# Mutating a minibinder against a Streptomyces Rid family hydrolase

The target is a Rid family hydrolase from Streptomyces.

Target sequence: MRRVPAAVRSHGHLSIAGAVGRRADGTIPDDVEEQTEIAIVLIAEILRLEGFDLSALVDVTSYHVDIHRHLPGSSKIKARLINPLPPTWSLIGVSGLVNPGPLVEIRATAAYPDAA

Starting binder: DFVNVNAAGLVALSDLDLLYVAVSVILKARKSKKSLRIIVPLGDDPDKTATIRVEKIGEDKYRRSIEKN

Computed backbone of the complex, before any changes:
Amino acid sequence: MRRVPAAVRSHGHLSIAGAVGRRADGTIPDDVEEQTEIAIVLIAEILRLEGFDLSALVDVTSYHVDIHRHLPGSSKIKARLINPLPPTWSLIGVSGLVNPGPLVEIRATAAYPDAA
Amino acid sequence: DFVNVNAAGLVALSDLDLLYVAVSVILKARKSKKSLRIIVPLGDDPDKTATIRVEKIGEDKYRRSIEKN
């Protein structure tokens, strides 16, 4: 199977591929709040594998289908999960994501400290 | 359960599927406000499993672990 890596570590940074809110069985929730929560918690689990948590995020871009309709739901979940030191964050409206169903996709970069 | 990341980078796809299962258990535990535990297969061998445990340790506090059996 040909896939983009979920994360790549280079030069003190972890680059995290776009996460979407899909369930374990492959289905996509209709609710943008649930999609956003799954995507952010997935990013948190990827970070945990590297010994981090969400506070290590430094730069995030999220892509939103029908942004003005769905952004309030995504922003509610973002505010609950991303604290106290939020990263820089760009929120971009798009006409569609690669698969039907996802309303939000989140990519992020985390930074490692120099020497441990 | 290991992530091997270099300049070309790689996270094993089977580990990603396990992470989505872990996310599902975490969210279900938070919604039900209860501790949850699930045993999942690791590929085709029925004797190889992992336990995903999410333990409620406070009002909105949960501890999670993945342990290969």

All structures and binding effects here are predictions from computer models, not measurements.

## S24A + L27F + I39T

Is binding to the target preserved in the S24A + L27F + I39T mutant?

Prediction: Preserved and greatly improved. On the binder's first helix, L27 lies against target E37 and I38, and the larger F27 also reaches V41. Binder position 24 still only grazes the target, and strand position 39 makes no lasting contact. The pose shifts, and binder L10 meets target D25. Fuller nonpolar contact may help, though no mutation is isolated. This mutant becomes the parent, the design on which further mutants are built.

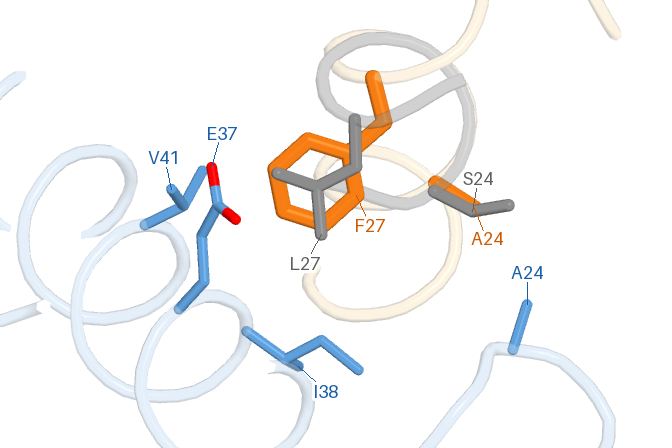
L27F and S24A near target A24, E37, I38 and V41, with old side chains gray, new ones orange and target residues blue. Here and below, any dashes link polar atoms that lie close in one sampled model; the description keeps to bonds found in a majority of the models.

## L19R + I26T

Gain, loss or no change from L19R + I26T?

Prediction: A large loss, with no reliable bound pose. In the parent's helix, L19 rests on target L42 and L49, and I26 on V41 and E45. A charge beside the leucines and a smaller polar group beside the valine probably suit this surface poorly.

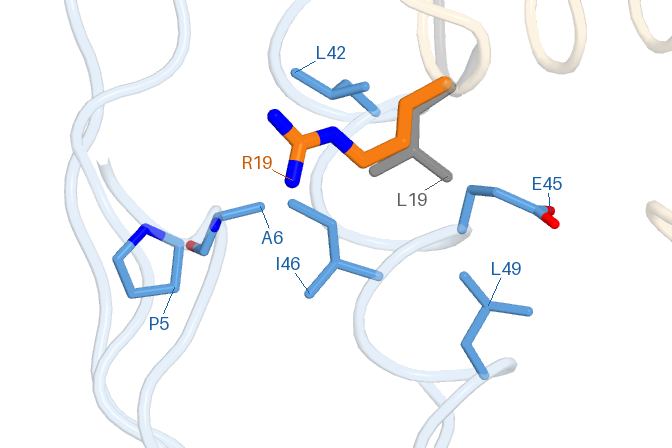
L19R, overlaid on the parent's pose, near target L42, I46 and L49.

## Y20W + F27V

True or false: the Y20W + F27V mutant binds the target less tightly than the parent does.

Prediction: True, far less tightly, and its placement is uncertain. Binder Y20 hydrogen-bonds to the backbone of target V20 while nestling against R22, I38 and L42. Tryptophan is bulkier and lacks the hydroxyl, and valine may be too short to replace F27.

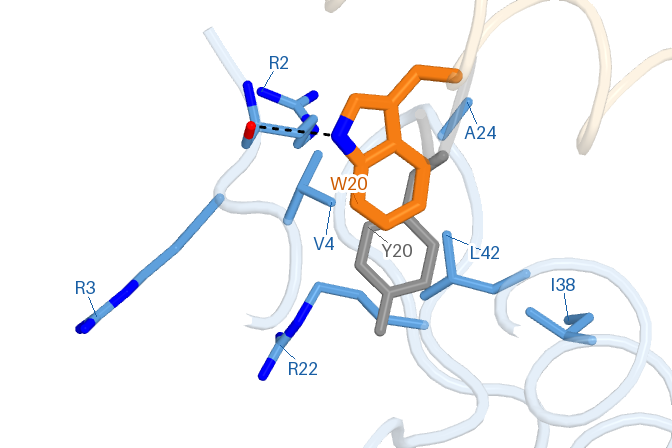
Y20W near target R22, I38 and L42.

## L13E + D60G

Before I order L13E + D60G, does it hurt binding?

Prediction: No, it helps. Both positions lie in binder loops. L13 only brushes target R3, and E13, D60 and G60 make no lasting contact, so the contacts don't explain the gain. This mutant becomes the parent.

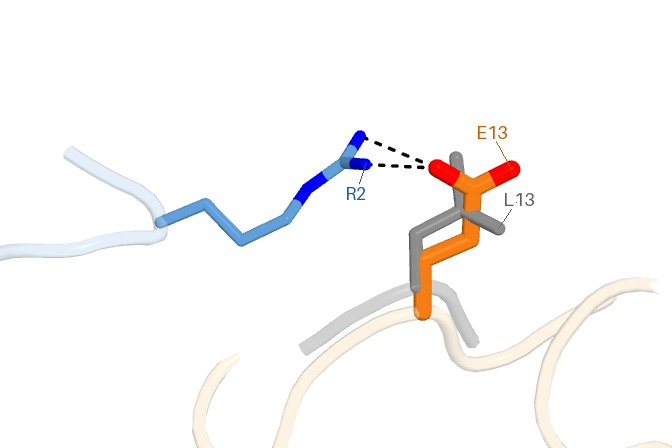
L13E with target R2.

## Y20M + R64N

Can you tell me whether Y20M + R64N damages the interface?

Prediction: Yes, binding likely suffers badly, and no convincing pose emerges. Methionine has neither the ring nor the hydroxyl of binder Y20. On the binder's third strand, R64 forms a salt bridge with target E45 and lies along R48, and neutral asparagine cannot keep that bridge. Either change could be responsible.

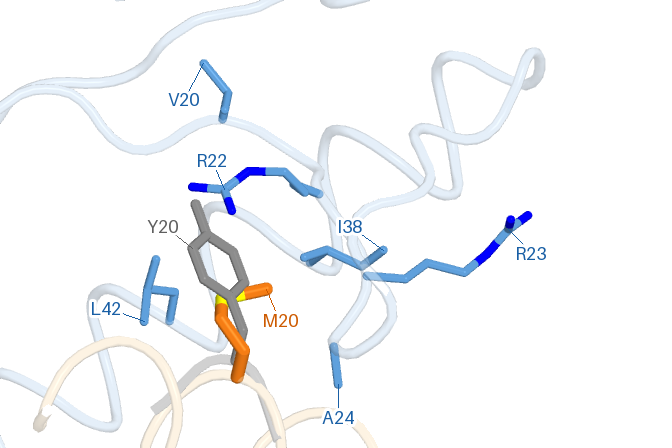
Y20M near target V20, R22, I38 and L42.

## S14L + F27D

Is binding preserved in the S14L + F27D mutant?

Prediction: No, it's sharply reduced, with no dependable pose. Binder loop residue S14 has no stable contact to lose, so suspicion falls on F27D. It puts a short acid beside target E37 and the nonpolar I38 and V41.

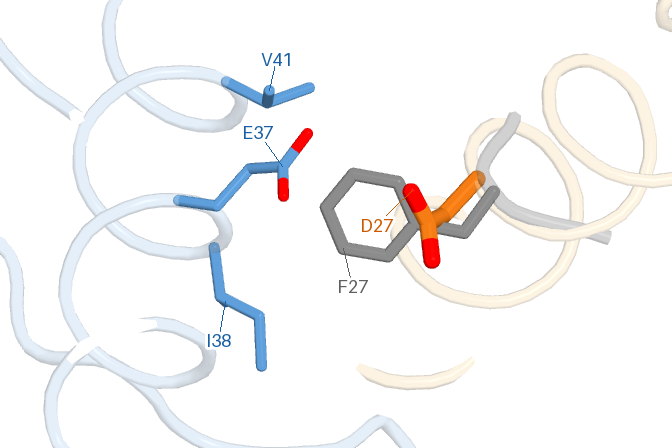
F27D, overlaid on the parent's pose, near target E37, I38 and V41.

## E13R + V23L

Gain, loss or no change from E13R + V23L?

Prediction: A large loss. Binder L23 touches target I38, V41 and L42 just as V23 does, and position 13 stays clear of the target, so the contacts offer no explanation. Leucine may fit a snug site poorly, but the charge reversal could also matter.

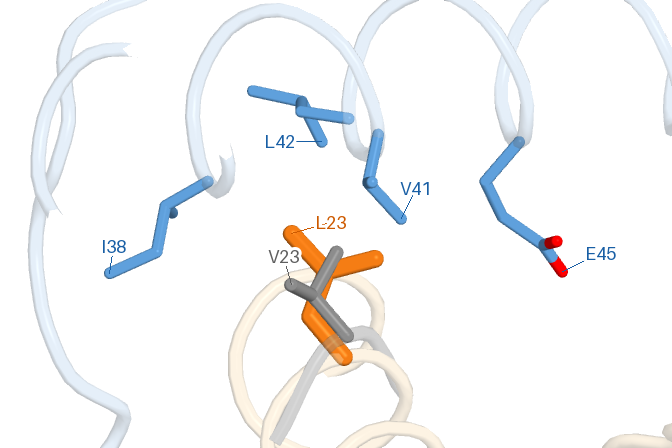
V23L near target I38, V41 and L42.

## S14D + I26R

True or false: the S14D + I26R mutant binds less tightly than the parent.

Prediction: True, much less tightly, without a trustworthy pose. Binder I26 leans on target E45, so arginine might seem a natural partner, yet no such pairing is established. Isoleucine's compact nonpolar shape may matter more, or the new loop charge at 14 may interfere.

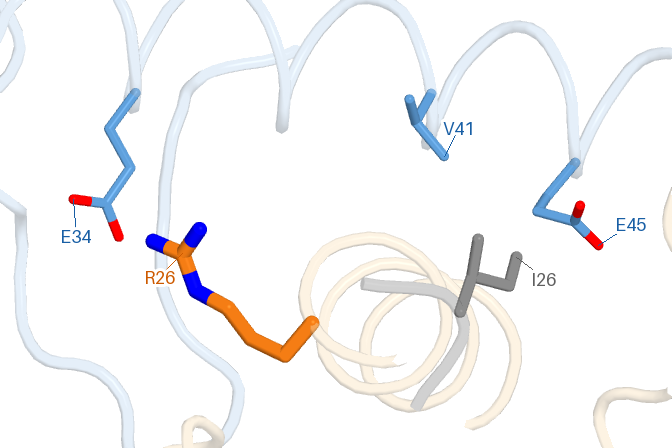
I26R, overlaid on the parent's pose, near target V41 and E45.

## L19D + V23P

Before I order L19D + V23P, does it hurt binding?

Prediction: Yes, severely, and the binder finds no settled position. Aspartate puts a charge where binder L19 meets target L49. Proline probably distorts the helix just where V23 fits against target I38, V41 and L42.

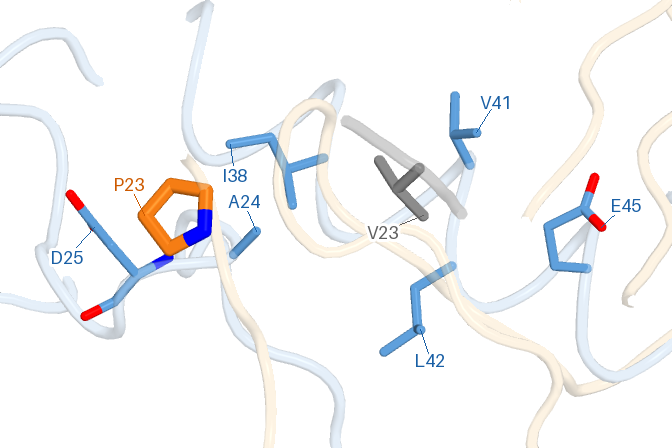
V23P, overlaid on the parent's pose, near target I38, V41 and L42.

## E13D + Y20S

Can you tell me whether E13D + Y20S damages the interface?

Prediction: Yes, binding likely suffers heavily, leaving the pose unresolved. E13D is a conservative change outside the contact surface, which makes Y20S the likelier cause. Serine keeps a hydroxyl, but is probably too short to reach the backbone of target V20 or cover I38 and L42.

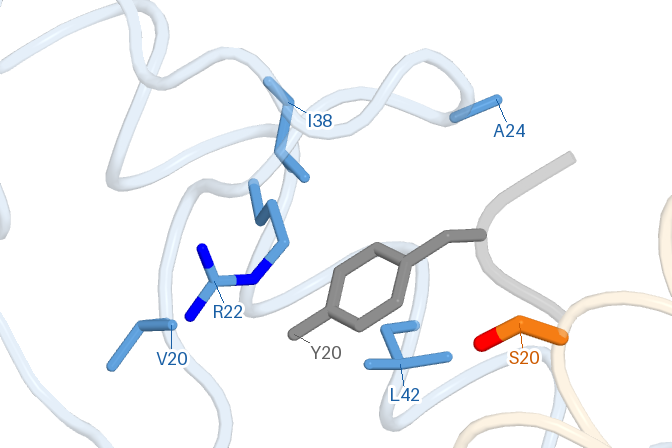
Y20S near target V20, R22, I38 and L42.

## L10I + F27M

Is binding preserved in the L10I + F27M mutant?

Prediction: Preserved and improved. Binder loop residue I10 keeps leucine's contacts with target A24 and D25, and M27 keeps the ring's contacts with E37, I38 and V41. Binder L19 adds target P5 and L42, while R64 loses a backbone hydrogen bond to target R48. Flexible methionine may let the helix settle better, though its effect isn't isolated. This mutant becomes the parent.

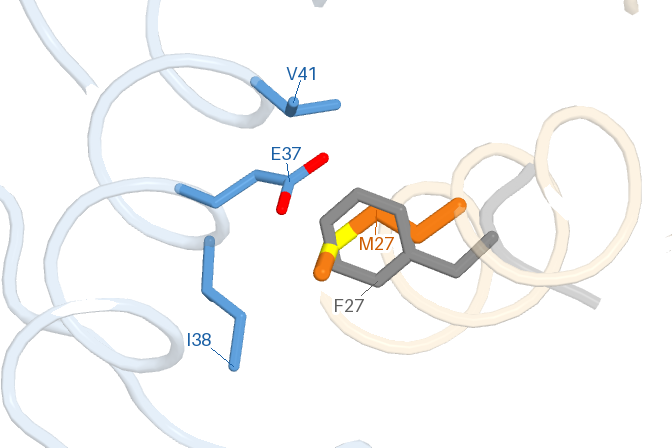
F27M near target E37, I38 and V41.

## A24R + R64E

Gain, loss or no change from A24R + R64E?

Prediction: Loss. Binder E64 trades the salt bridge with target E45 for one with R48, and now has E45 as a like-charged neighbor. Binder R24 presses more fully on target A24 than alanine does. Repulsion or added bulk could each contribute.

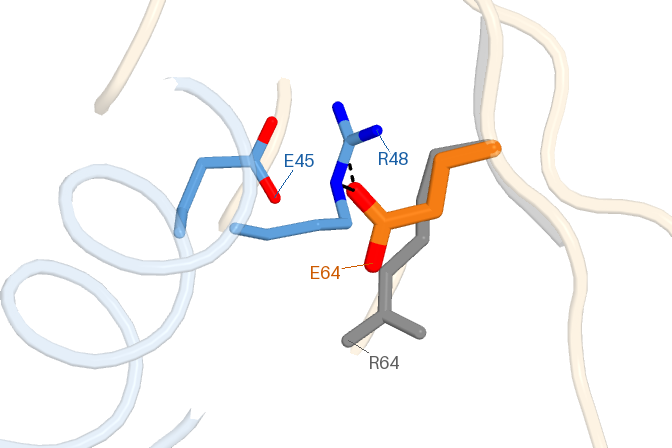
R64E near target E45 and R48.

## V21M + M27Y + R64K

True or false: the V21M + M27Y + R64K mutant binds less tightly than the parent.

Prediction: True, by a wide margin, with no credible pose. Lysine keeps the charge at binder position 64, while methionine needs more room than V21 beside target A24. Phenylalanine is accommodated at 27, so tyrosine's hydroxyl may be unwelcome, but the cause remains open.

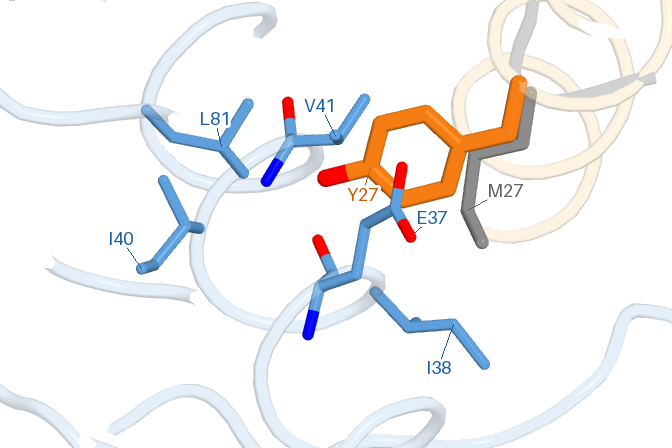
M27Y, overlaid on the parent's pose, near target E37, I38 and V41.

## L19I + M27L

Before I order L19I + M27L, does it hurt binding?

Prediction: Yes, binding suffers. Binder I19 keeps target L42 and L49 and gains I46, but loses P5, as does binder D15. L27 falls short of target V41. Both mutations stay nonpolar, which suggests that shape matters too.

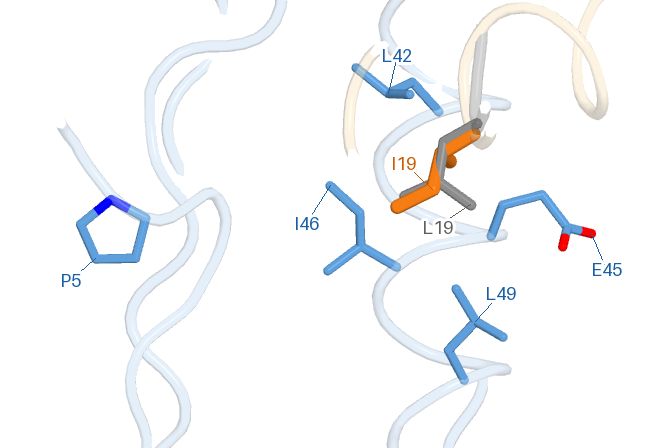
L19I near target P5, L42, I46 and L49.

## D17E + R30Q

Can you tell me whether D17E + R30Q damages the interface?

Prediction: Yes, binding likely suffers. On the binder helix, D17 forms a salt bridge with target R22, which the longer E17 only skims. Q30 gives up arginine's faint contact with target V41, and binder D15 and L19 leave target P5. The bridge seems to depend on length as well as charge.

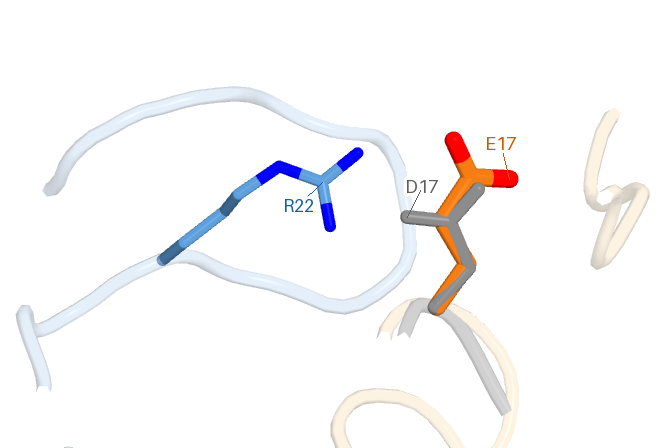
D17E with target R22.

## V23I + V25L + M27L

Is binding preserved in the V23I + V25L + M27L mutant?

Prediction: No, it's greatly reduced. Binder I23 retains target I38, V41 and L42, and position 25 stays out of contact. L27 now touches only target E37, and binder D15 and L19 lose P5. Extra bulk at 23 may unseat the helix, compounding leucine's shorter reach at 27.

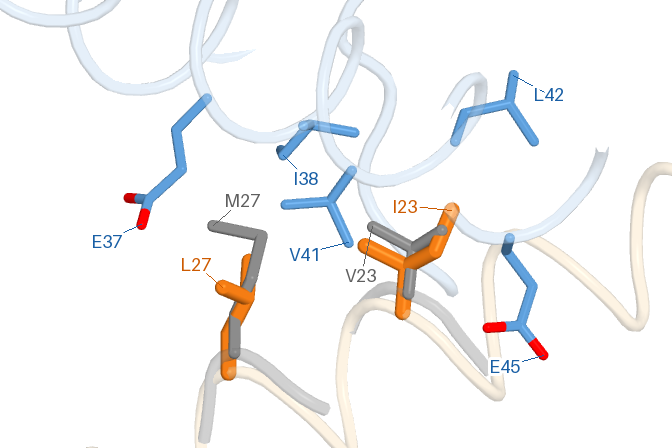
V23I and M27L near target E37, I38, V41 and L42.

## I10L + R64T

Gain, loss or no change from I10L + R64T?

Prediction: Essentially no change. Binder L10 keeps target A24 and D25. T64 loses the salt bridge with target E45, but stays against R48, makes a backbone hydrogen bond to it and removes the like-charge pairing. Binder I26 moves from target E45 to V41. These effects may cancel, so the bridge looks dispensable. The parent is retained.

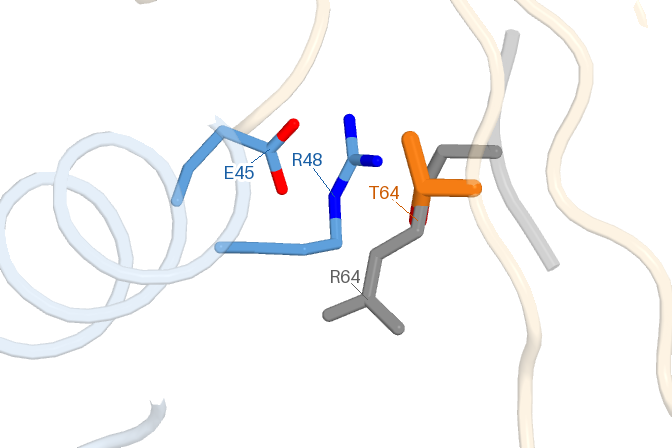
R64T near target E45 and R48.

## L16F + A24L

True or false: the L16F + A24L mutant binds less tightly than the parent.

Prediction: True. Binder F16 keeps target L42 and adds A6, L24 rests more fully on target A24, and I26 gains V41. However, binder L19 loses target P5 and L49, and D15 loses P5. The larger side chains may displace the start of the helix.

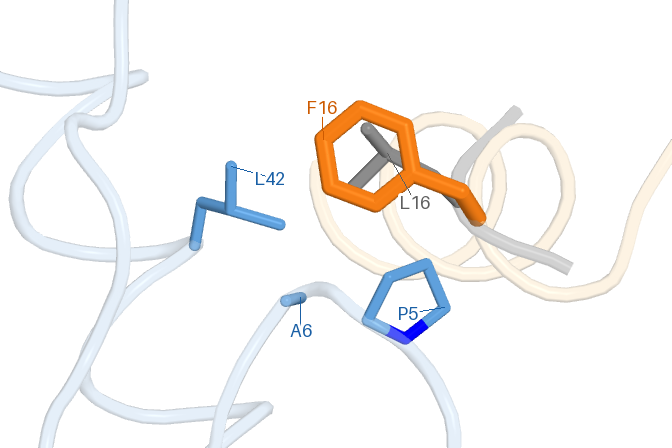
L16F near target P5, A6 and L42.

## L16I + M27F

Before I order L16I + M27F, does it hurt binding?

Prediction: Yes, binding weakens. Both new side chains keep their predecessors' partners, target L42 for I16 and E37, I38 and V41 for F27. Binder R64 regains its backbone hydrogen bond to target R48, but I10 loses target A24, and L19 loses P5 and L42. The L19 losses undo gains that arrived with M27, hinting that methionine seats the helix better.

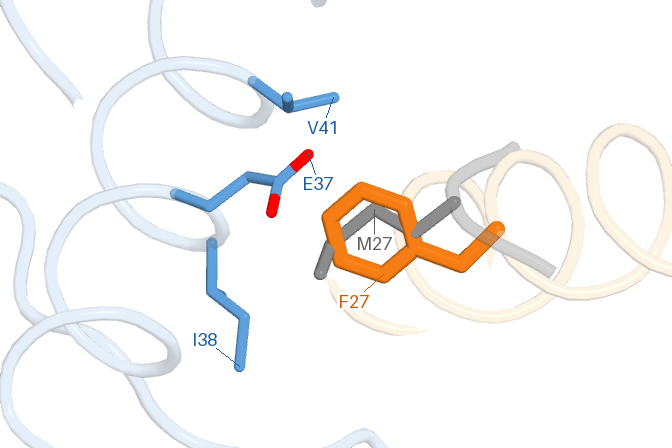
M27F near target E37, I38 and V41.

## The final design

The best design is the parent formed by L10I + F27M. Relative to the start, it carries L10I + L13E + S24A + L27M + I39T + D60G. It is predicted to bind far better, with a confidently modelled interface.

Final binder: DFVNVNAAGIVAESDLDLLYVAVAVIMKARKSKKSLRITVPLGDDPDKTATIRVEKIGEGKYRRSIEKN

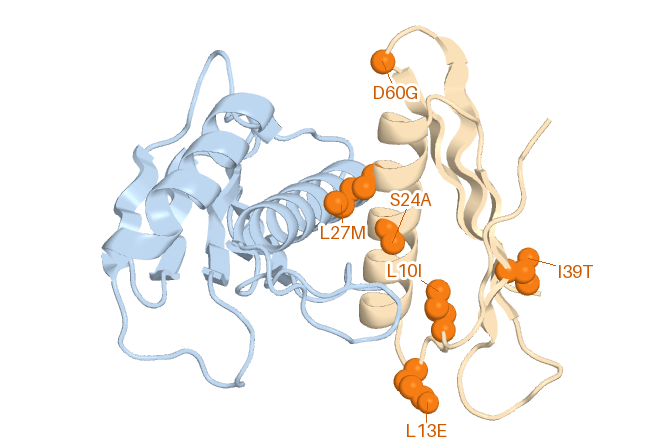
The final complex, with the target pale blue, the binder pale orange and side chains that differ from the start as orange spheres.

## What does this target want from a binder?

The predictions favor a helix whose nonpolar face closely fits target I38, V41, L42 and L49. Since mutations always come in groups, preferences at single positions are inferences.

On the binder, the favored core is leucine at 16 and 19, valine at 23 and isoleucine at 26. Position 27 suits a nonpolar side chain that reaches target V41, with methionine apparently ahead of phenylalanine. Tyrosine at 20 supplies both a ring and a hydrogen bond to the backbone of target V20, and aspartate at 17 pairs with target R22.

The edges look more forgiving. Isoleucine or leucine serves at binder position 10, and arginine or threonine at 64, at least in the pairings tried. The predictions weigh against charges or proline in the nonpolar face, replacing Y20, and extra bulk at 16, 23 or 24.